Interviewer: What is the target?

Designer: Acetyl-CoA carboxylase from Pediococcus argentinicus, possibly just one domain of it. The binder is a 70-residue minibinder.

Interviewer: And the site?

Designer: Mostly beta strands and neighboring loops, where aromatic side chains lie among charged ones. The structures and binding effects here may be plausible, but all are computed rather than measured.

Interviewer: The target sequence is: MNDDISIIWGRVEQLFKHKYQTMYWIEVYNDRFDDTYNFFFYAKEKFGRQRSIPLHTVKDYHLEHLEGIIDELKKRTQLTIKFGGFDKLYWPKSQKLIQRKASEVE

The starting binder is: GDEWYDLSDEELEILEDIFYAAVRENGGDEEAIYKEVKKRFLAAVGSSSSSSNLKQHLKKNLTRLLDAYQ

In silico complex, binder last:
Amino acid sequence: MNDDISIIWGRVEQLFKHKYQTMYWIEVYNDRFDDTYNFFFYAKEKFGRQRSIPLHTVKDYHLEHLEGIIDELKKRTQLTIKFGGFDKLYWPKSQKLIQRKASEVE
Amino acid sequence: GDEWYDLSDEELEILEDIFYAAVRENGGDEEAIYKEVKKRFLAAVGSSSSSSNLKQHLKKNLTRLLDAYQ
């Protein structure tokens, strides 16, 4: 767990340049074929093409582990986190449905 | 820099062509489709710009295709 979040966050800090008129967010994909959770960092300049770069592949394929990583990310960043491949799945601790787009912190 | 790019329009077209060929050859066997498409795609484009990022972008797009395919 600590190794995964350290790698993901370390790379986010390197990649998040806070450029003018640029949106940044994170996407997490459930790869049911390789049994991994794949994290990507996205950037979209106002008049540019959307770009993405892999952040990290999480090989500990347990949703409890992923929930822990997401909870730690939300403590460290306000970036939107989107989810793909988690349709009809629930977070094991919070018992909330996994939304395609995580709600902003209230 | 260059590692920020997702698959190009040309690479996506190649991926889709290989994907639908694999679907026809393997029926509904998603595991077989996934493995075969990965192999064929990397053979077609990976040697010219092979990187761990290319492989990860491939996996992302292939998983999306499989999830969308009915």

Each mutant is compared with the incumbent, the best design so far. Take E3S. The binder's E3, in its N-terminal loop, only grazes the target's S52 and I53. What happens?

Designer: The mutation is predicted to be tolerated, with no real change, so the incumbent stays. Serine grazes the same residues, suggesting that the glutamate contributes little.

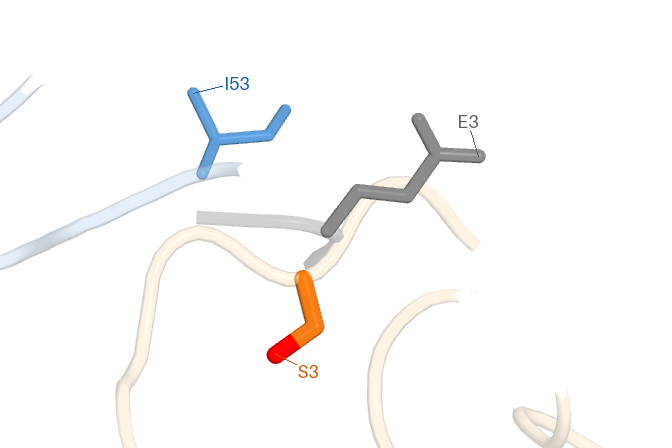
E3S beside the target's I53, with the old side chain gray, the new one orange and target residues blue. Only one of the repeated predictions is pictured each time, with dashes for its possible hydrogen bonds; some don't hold up in repeat predictions, and the text doesn't count them.

Interviewer: In the same loop, D6 hydrogen-bonds to the target's S52. What about D6P?

Designer: That is predicted to be damaging. Proline loses the bond and only brushes the target's R49. With no polar side chain or backbone NH, it is probably a poor partner for this strand.

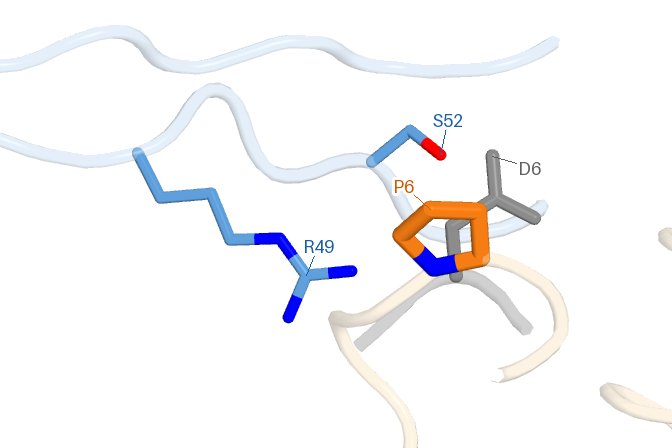
D6P with the target's R49 and S52.

Interviewer: K60, in helix 3, lies against the target's Y29 and F40 and hydrogen-bonds to its Y42 and S52. How does K60Y fare?

Designer: It is predicted to be severely damaging. The complex has no reliable pose, so the new contacts are unknown. Perhaps a rigid ring cannot replace a slender chain that passes aromatics and ends in a hydrogen-bond donor.

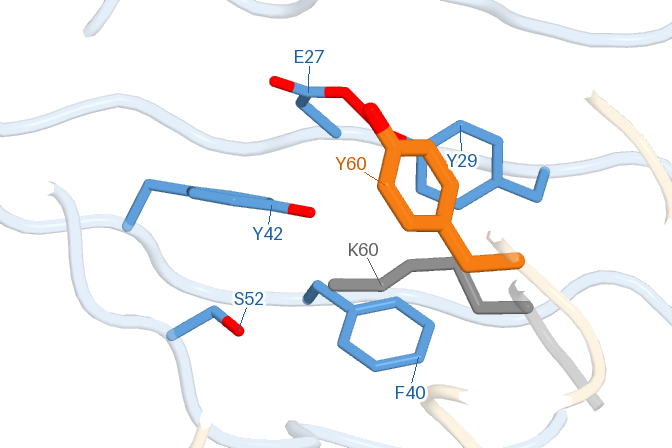
K60Y with the target's E27, Y29, F40, Y42 and S52.

Interviewer: And H57L? That helix 3 histidine rests on the target's F40 and S52.

Designer: A damaging mutation, by the prediction. Leucine hardly reaches either residue. The flat, polar ring may better suit a spot between an aromatic and a hydroxyl.

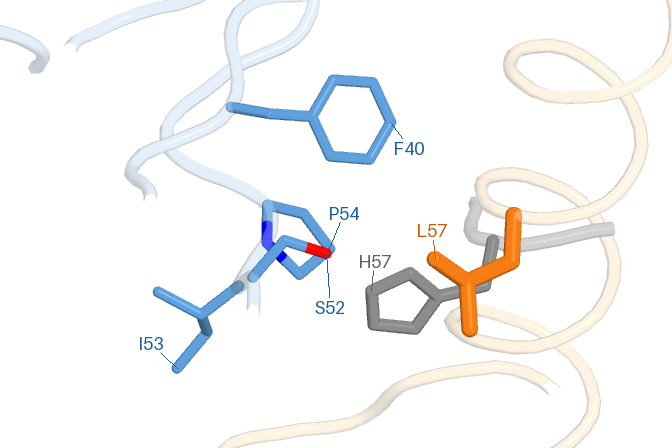
H57L with the target's F40, S52, I53 and P54.

Interviewer: R64, further along, forms a salt bridge with the target's E27, and both contacts and hydrogen-bonds to its Y29. What does R64Y do?

Designer: It too is predicted to be damaging. Tyrosine still leans on Y29, but the salt bridge and hydrogen bond disappear, so packing alone seems insufficient.

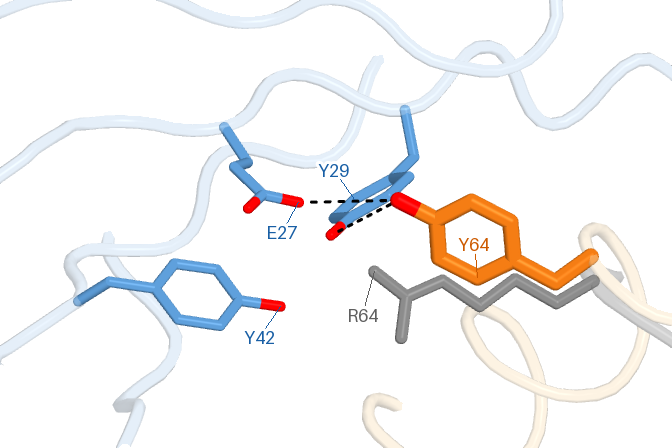
R64Y with the target's E27, Y29 and Y42.

Interviewer: Suppose Q56W comes with R64V. Q56, also in helix 3, touches the target's F40 and P54 and hydrogen-bonds to its T57, while R64 holds E27 and Y29.

Designer: Together they are predicted to be severely damaging. Tryptophan spreads over the target's N38, F40, P54 and T57 without the hydrogen bond, and valine scarcely meets Y29. Losing the arginine's polar contacts again is a plausible cause, but the tryptophan may share the blame.

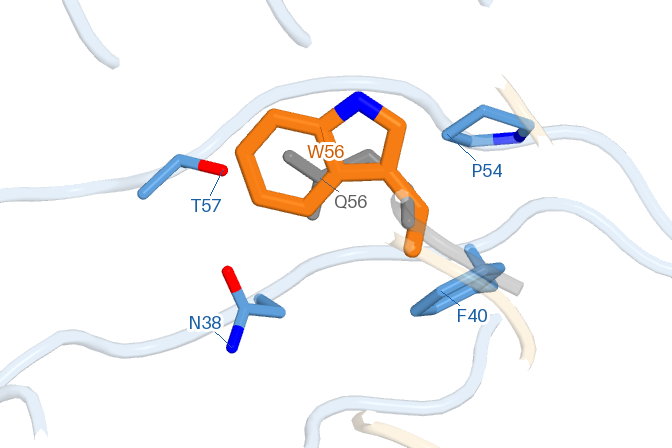
Q56W with the target's N38, F40, P54 and T57.

Interviewer: In helix 2, the binder's E31 makes only glancing contact with the target's F33. What of E31I?

Designer: Predicted to be tolerated, without gain, so it is not kept. Isoleucine engages F33 no more closely, so the added hydrophobicity apparently goes unused.

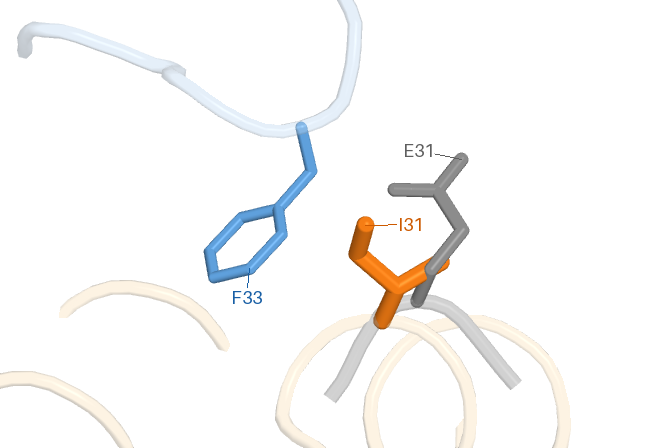
E31I with the target's F33.

Interviewer: And E31Q, replacing that same loosely engaged glutamate?

Designer: This is predicted to be advantageous, and it becomes the incumbent. Glutamine hydrogen-bonds to the backbone of the target's R32. Its amide can donate a hydrogen bond, as neither charged glutamate nor isoleucine can, which may explain the gain. Nearby, the binder's K59 gains packing against the target's D31 and F33, while its Y34 loses hydrogen bonds.

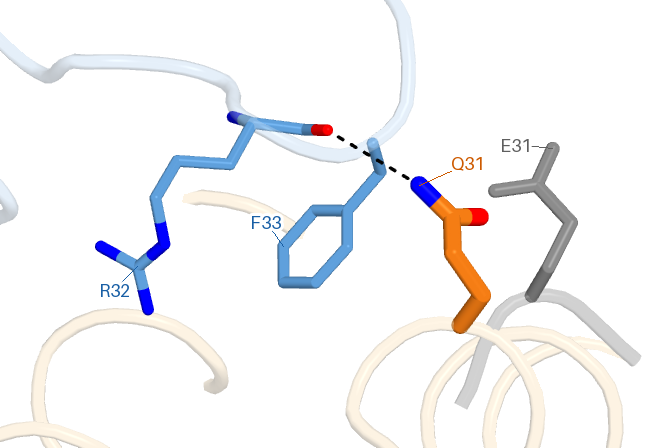
E31Q with the target's R32 and F33.

Interviewer: Besides that packing, K59 in helix 3 forms salt bridges with the target's D31 and D34. What about K59Y?

Designer: The prediction is that it is severely damaging. Tyrosine only skims the aspartates, and the binder's Q31 loses its new bond. This acidic patch probably needs a positive partner.

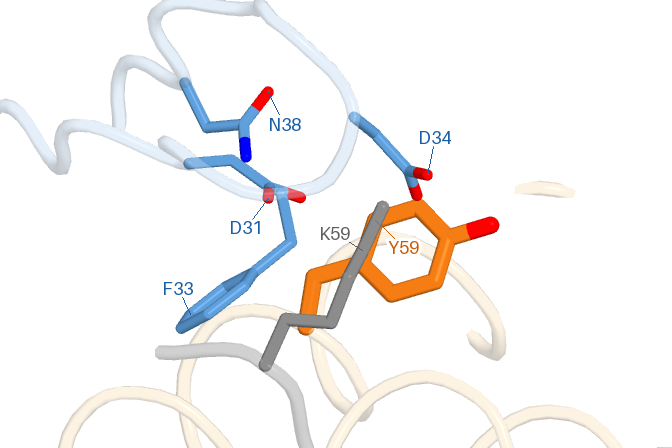
K59Y with the target's D31, F33, D34 and N38.

Interviewer: Consider E3Y with L62I. E3 grazes the target's S52 and I53, and L62, in helix 3, sits against its F33.

Designer: The pair is predicted to be damaging. Tyrosine just brushes the target's R51, isoleucine makes no lasting contact, and the binder's Y5 loses its backbone bonds to the target's S52. Either the shifted loop or the lost F33 packing could be responsible.

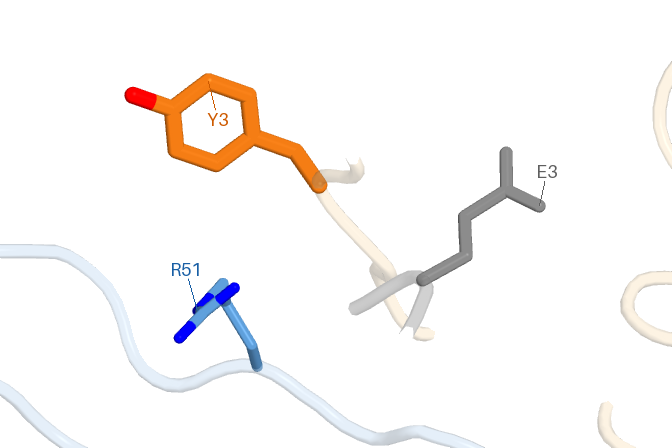
E3Y with the target's R51, the old binder overlaid on the new pose.

Interviewer: What about Q56L alone? In the incumbent, Q56 lies against the target's F40 and P54.

Designer: It is predicted to be advantageous and is carried forward. Leucine keeps those contacts and adds the target's N38. A phenylalanine and a proline offer a largely nonpolar surface, which likely suits leucine better than an amide.

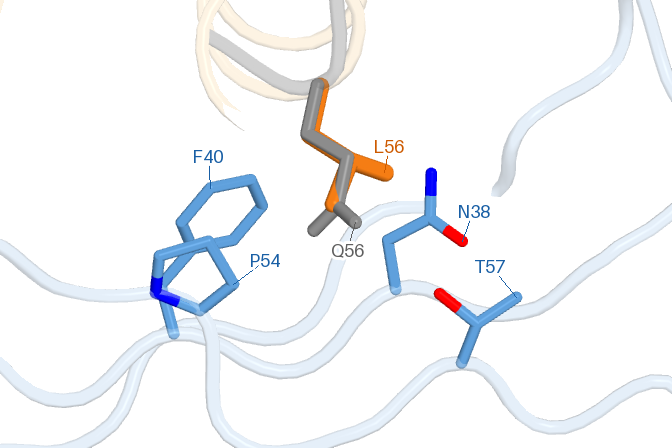
Q56L with the target's N38, F40, P54 and T57.

Interviewer: Now Y5D with D67E. Y5, in the loop, bonds through its backbone to the target's S52. D67, in helix 3, forms a salt bridge with the target's R32 and bonds to the G85 backbone, but sits near the like-charged D87.

Designer: The combination is predicted to be advantageous, and both mutations join the incumbent. D5 keeps the backbone pairing with S52 and touches the target's I53. E67 keeps the G85 bond and loses both the salt bridge and the close approach to D87. The binder's D6 gains salt bridges to the target's R49 and R51, plus backbone pairing with S52. A better-seated loop or less repulsion could explain it, and neither mutation can take sole credit.

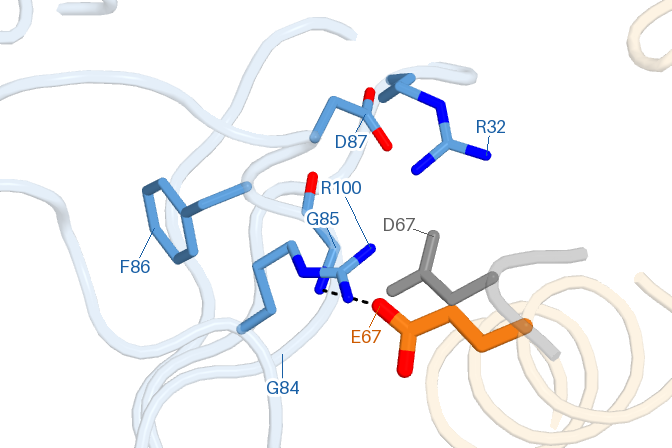
D67E with the target's R32, G84, G85, F86, D87 and R100.

Interviewer: The binder's S8, at the end of that loop, is in faint contact with the target's R49. Does S8D change anything?

Designer: Hardly. It is predicted to be tolerated, and the incumbent stands. The aspartate stays marginal, while the binder's D9 loses its salt bridge to R49. More negative charge nearby need not mean more pairing.

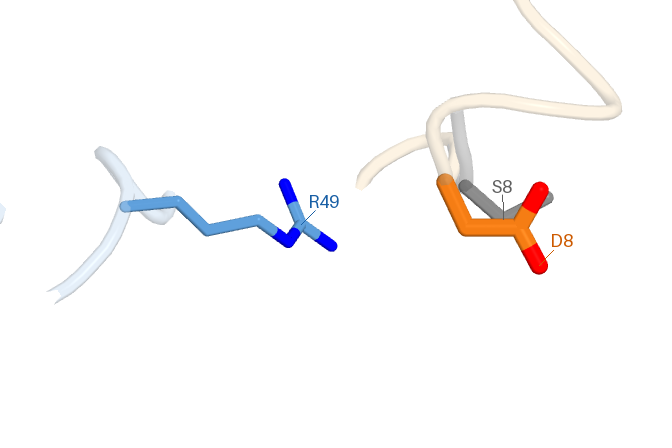
S8D with the target's R49.

Interviewer: And K60F? The lysine now rests on the target's Y29, F40 and Y42, still bonding to Y42 and S52.

Designer: Severely damaging, the prediction says. Phenylalanine touches the same aromatics but cannot make the hydrogen bonds. As with tyrosine, a ring seems a poor substitute for lysine's flexible chain and charged tip.

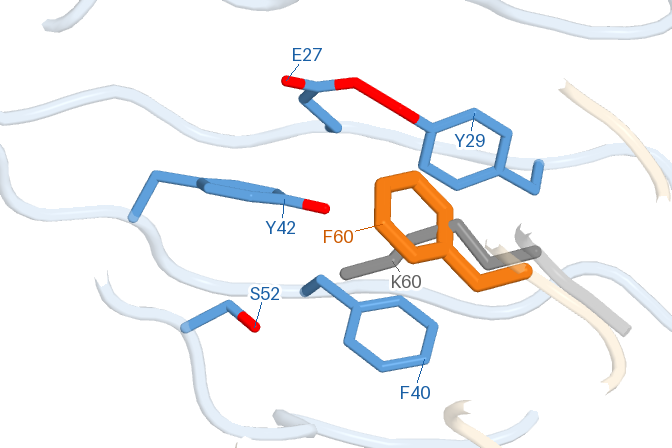
K60F with the target's E27, Y29, F40, Y42 and S52.

Interviewer: What if K60R replaces that lysine, alongside Y34T? Y34, in helix 2, contacts the target's F33 and hydrogen-bonds to its D34.

Designer: This mutant is predicted to be severely damaging. Arginine reproduces lysine's contacts, and threonine keeps F33 but loses D34. The binder's D6 also loses its R49 salt bridge and S52 backbone pairing. Arginine's bulk or threonine's short reach may be at fault, but the pair cannot show which.

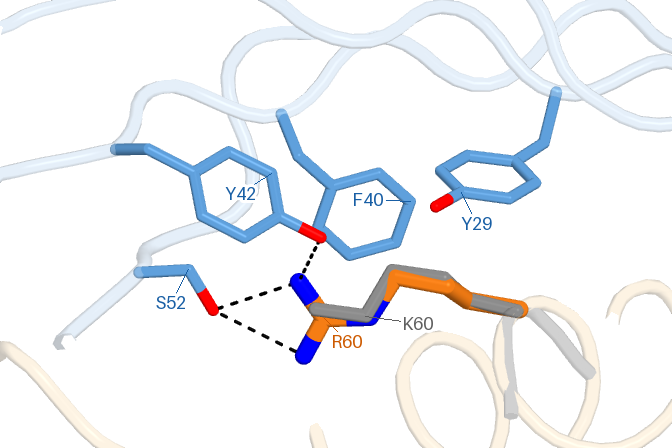
K60R with the target's Y29, F40, Y42 and S52.

Interviewer: E3 now lies loosely near the target's L15 and I53. How does E3M do?

Designer: It is predicted to be damaging. Methionine only skims the target's S52, I53 and P54, while the binder's D5 loses I53 and its D6 loses the R49 salt bridge. The cost seems to come from rearranging the loop.

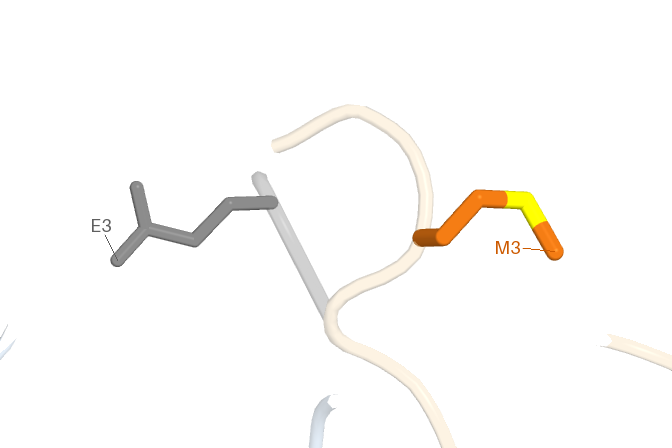
E3M, with the old binder overlaid on the new pose and no target residue close enough to draw.

Interviewer: And E3R, reversing the charge at that peripheral position?

Designer: Again the mutation is predicted to be damaging. Arginine finds no steady partner, and the binder's W4 loses contact with the target's F41, A43 and S52. Since serine was tolerated earlier, the trouble is probably disturbed neighbors more than the missing acid.

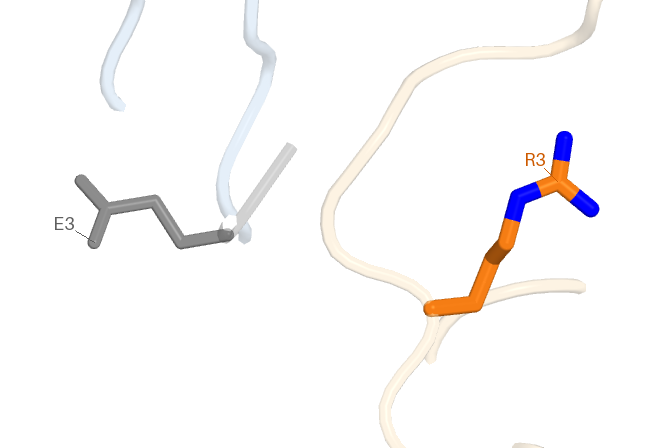
E3R, with the old binder overlaid on the new pose and no target residue within drawing range.

Interviewer: D6 now has salt bridges to the target's R49 and R51, lies against R51 and S52, and bonds to the S52 backbone. What does D6N do?

Designer: It is predicted to be tolerated, with no clear difference, so aspartate stays. Asparagine gives up the salt bridges but keeps the packing and the S52 bonds. Taken with proline, this suggests that hydrogen bonding matters more here than charge.

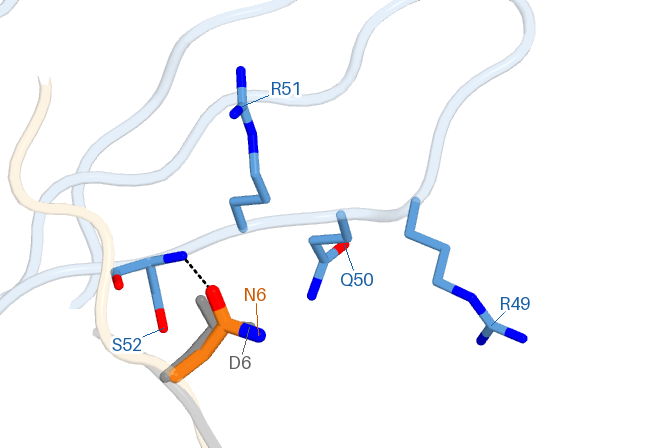
D6N with the target's R49, Q50, R51 and S52.

Interviewer: The binder's E67 hydrogen-bonds to the backbone of the target's G85. What about E67V?

Designer: The prediction has it as damaging. Valine cannot make that bond and sits only loosely by the target's G85 and D87. The binder's D5 and Q31 also lose bonds to the target's backbone, so the cost may not be purely local.

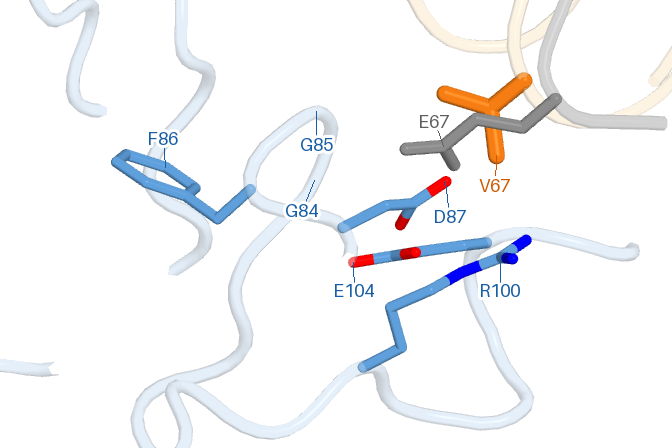
E67V with the target's G84, G85, F86, D87, R100 and E104.

Interviewer: Which design is best overall?

Designer: The incumbent carrying Y5D, E31Q, Q56L and D67E. It is predicted to be far better than the start, with a confidently modelled interface.

Its sequence is: GDEWDDLSDEELEILEDIFYAAVRENGGDEQAIYKEVKKRFLAAVGSSSSSSNLKLHLKKNLTRLLEAYQ

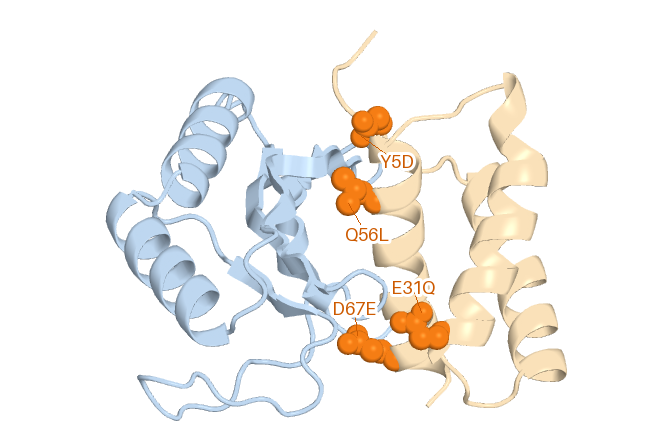
The final complex, with the target pale blue, the binder pale orange and side chains that differ from the start as orange spheres.

Interviewer: So what does this target want from a binder?

Designer: The predictions favor a helix 3 that matches both charge and shape. That means lysine at 60, among the target's aromatics and bonding to Y42 and S52, lysine at 59 for its D31 and D34, and arginine at 64 for its E27 and Y29. Over the target's F40 and P54, they favor leucine at 56 and histidine at 57.

At the edges, they favor side chains that bond to the target's backbone: glutamine at 31 for R32 and glutamate at 67 for G85. The binder's Y34, L62 and L66 surround the target's F33, though none is tested alone. In the loop, W4 nestles against the target's F41, A43 and I53, and positions 5 and 6 pair with S52, with aspartate or asparagine suiting 6.

They disfavor aromatic replacements at 59, 60 and 64, proline at 6, leucine at 57, valine at 67, and methionine or arginine at 3. In these models, added hydrophobicity pays where it meets a nonpolar surface, and tends to cost where it displaces a well-placed polar contact.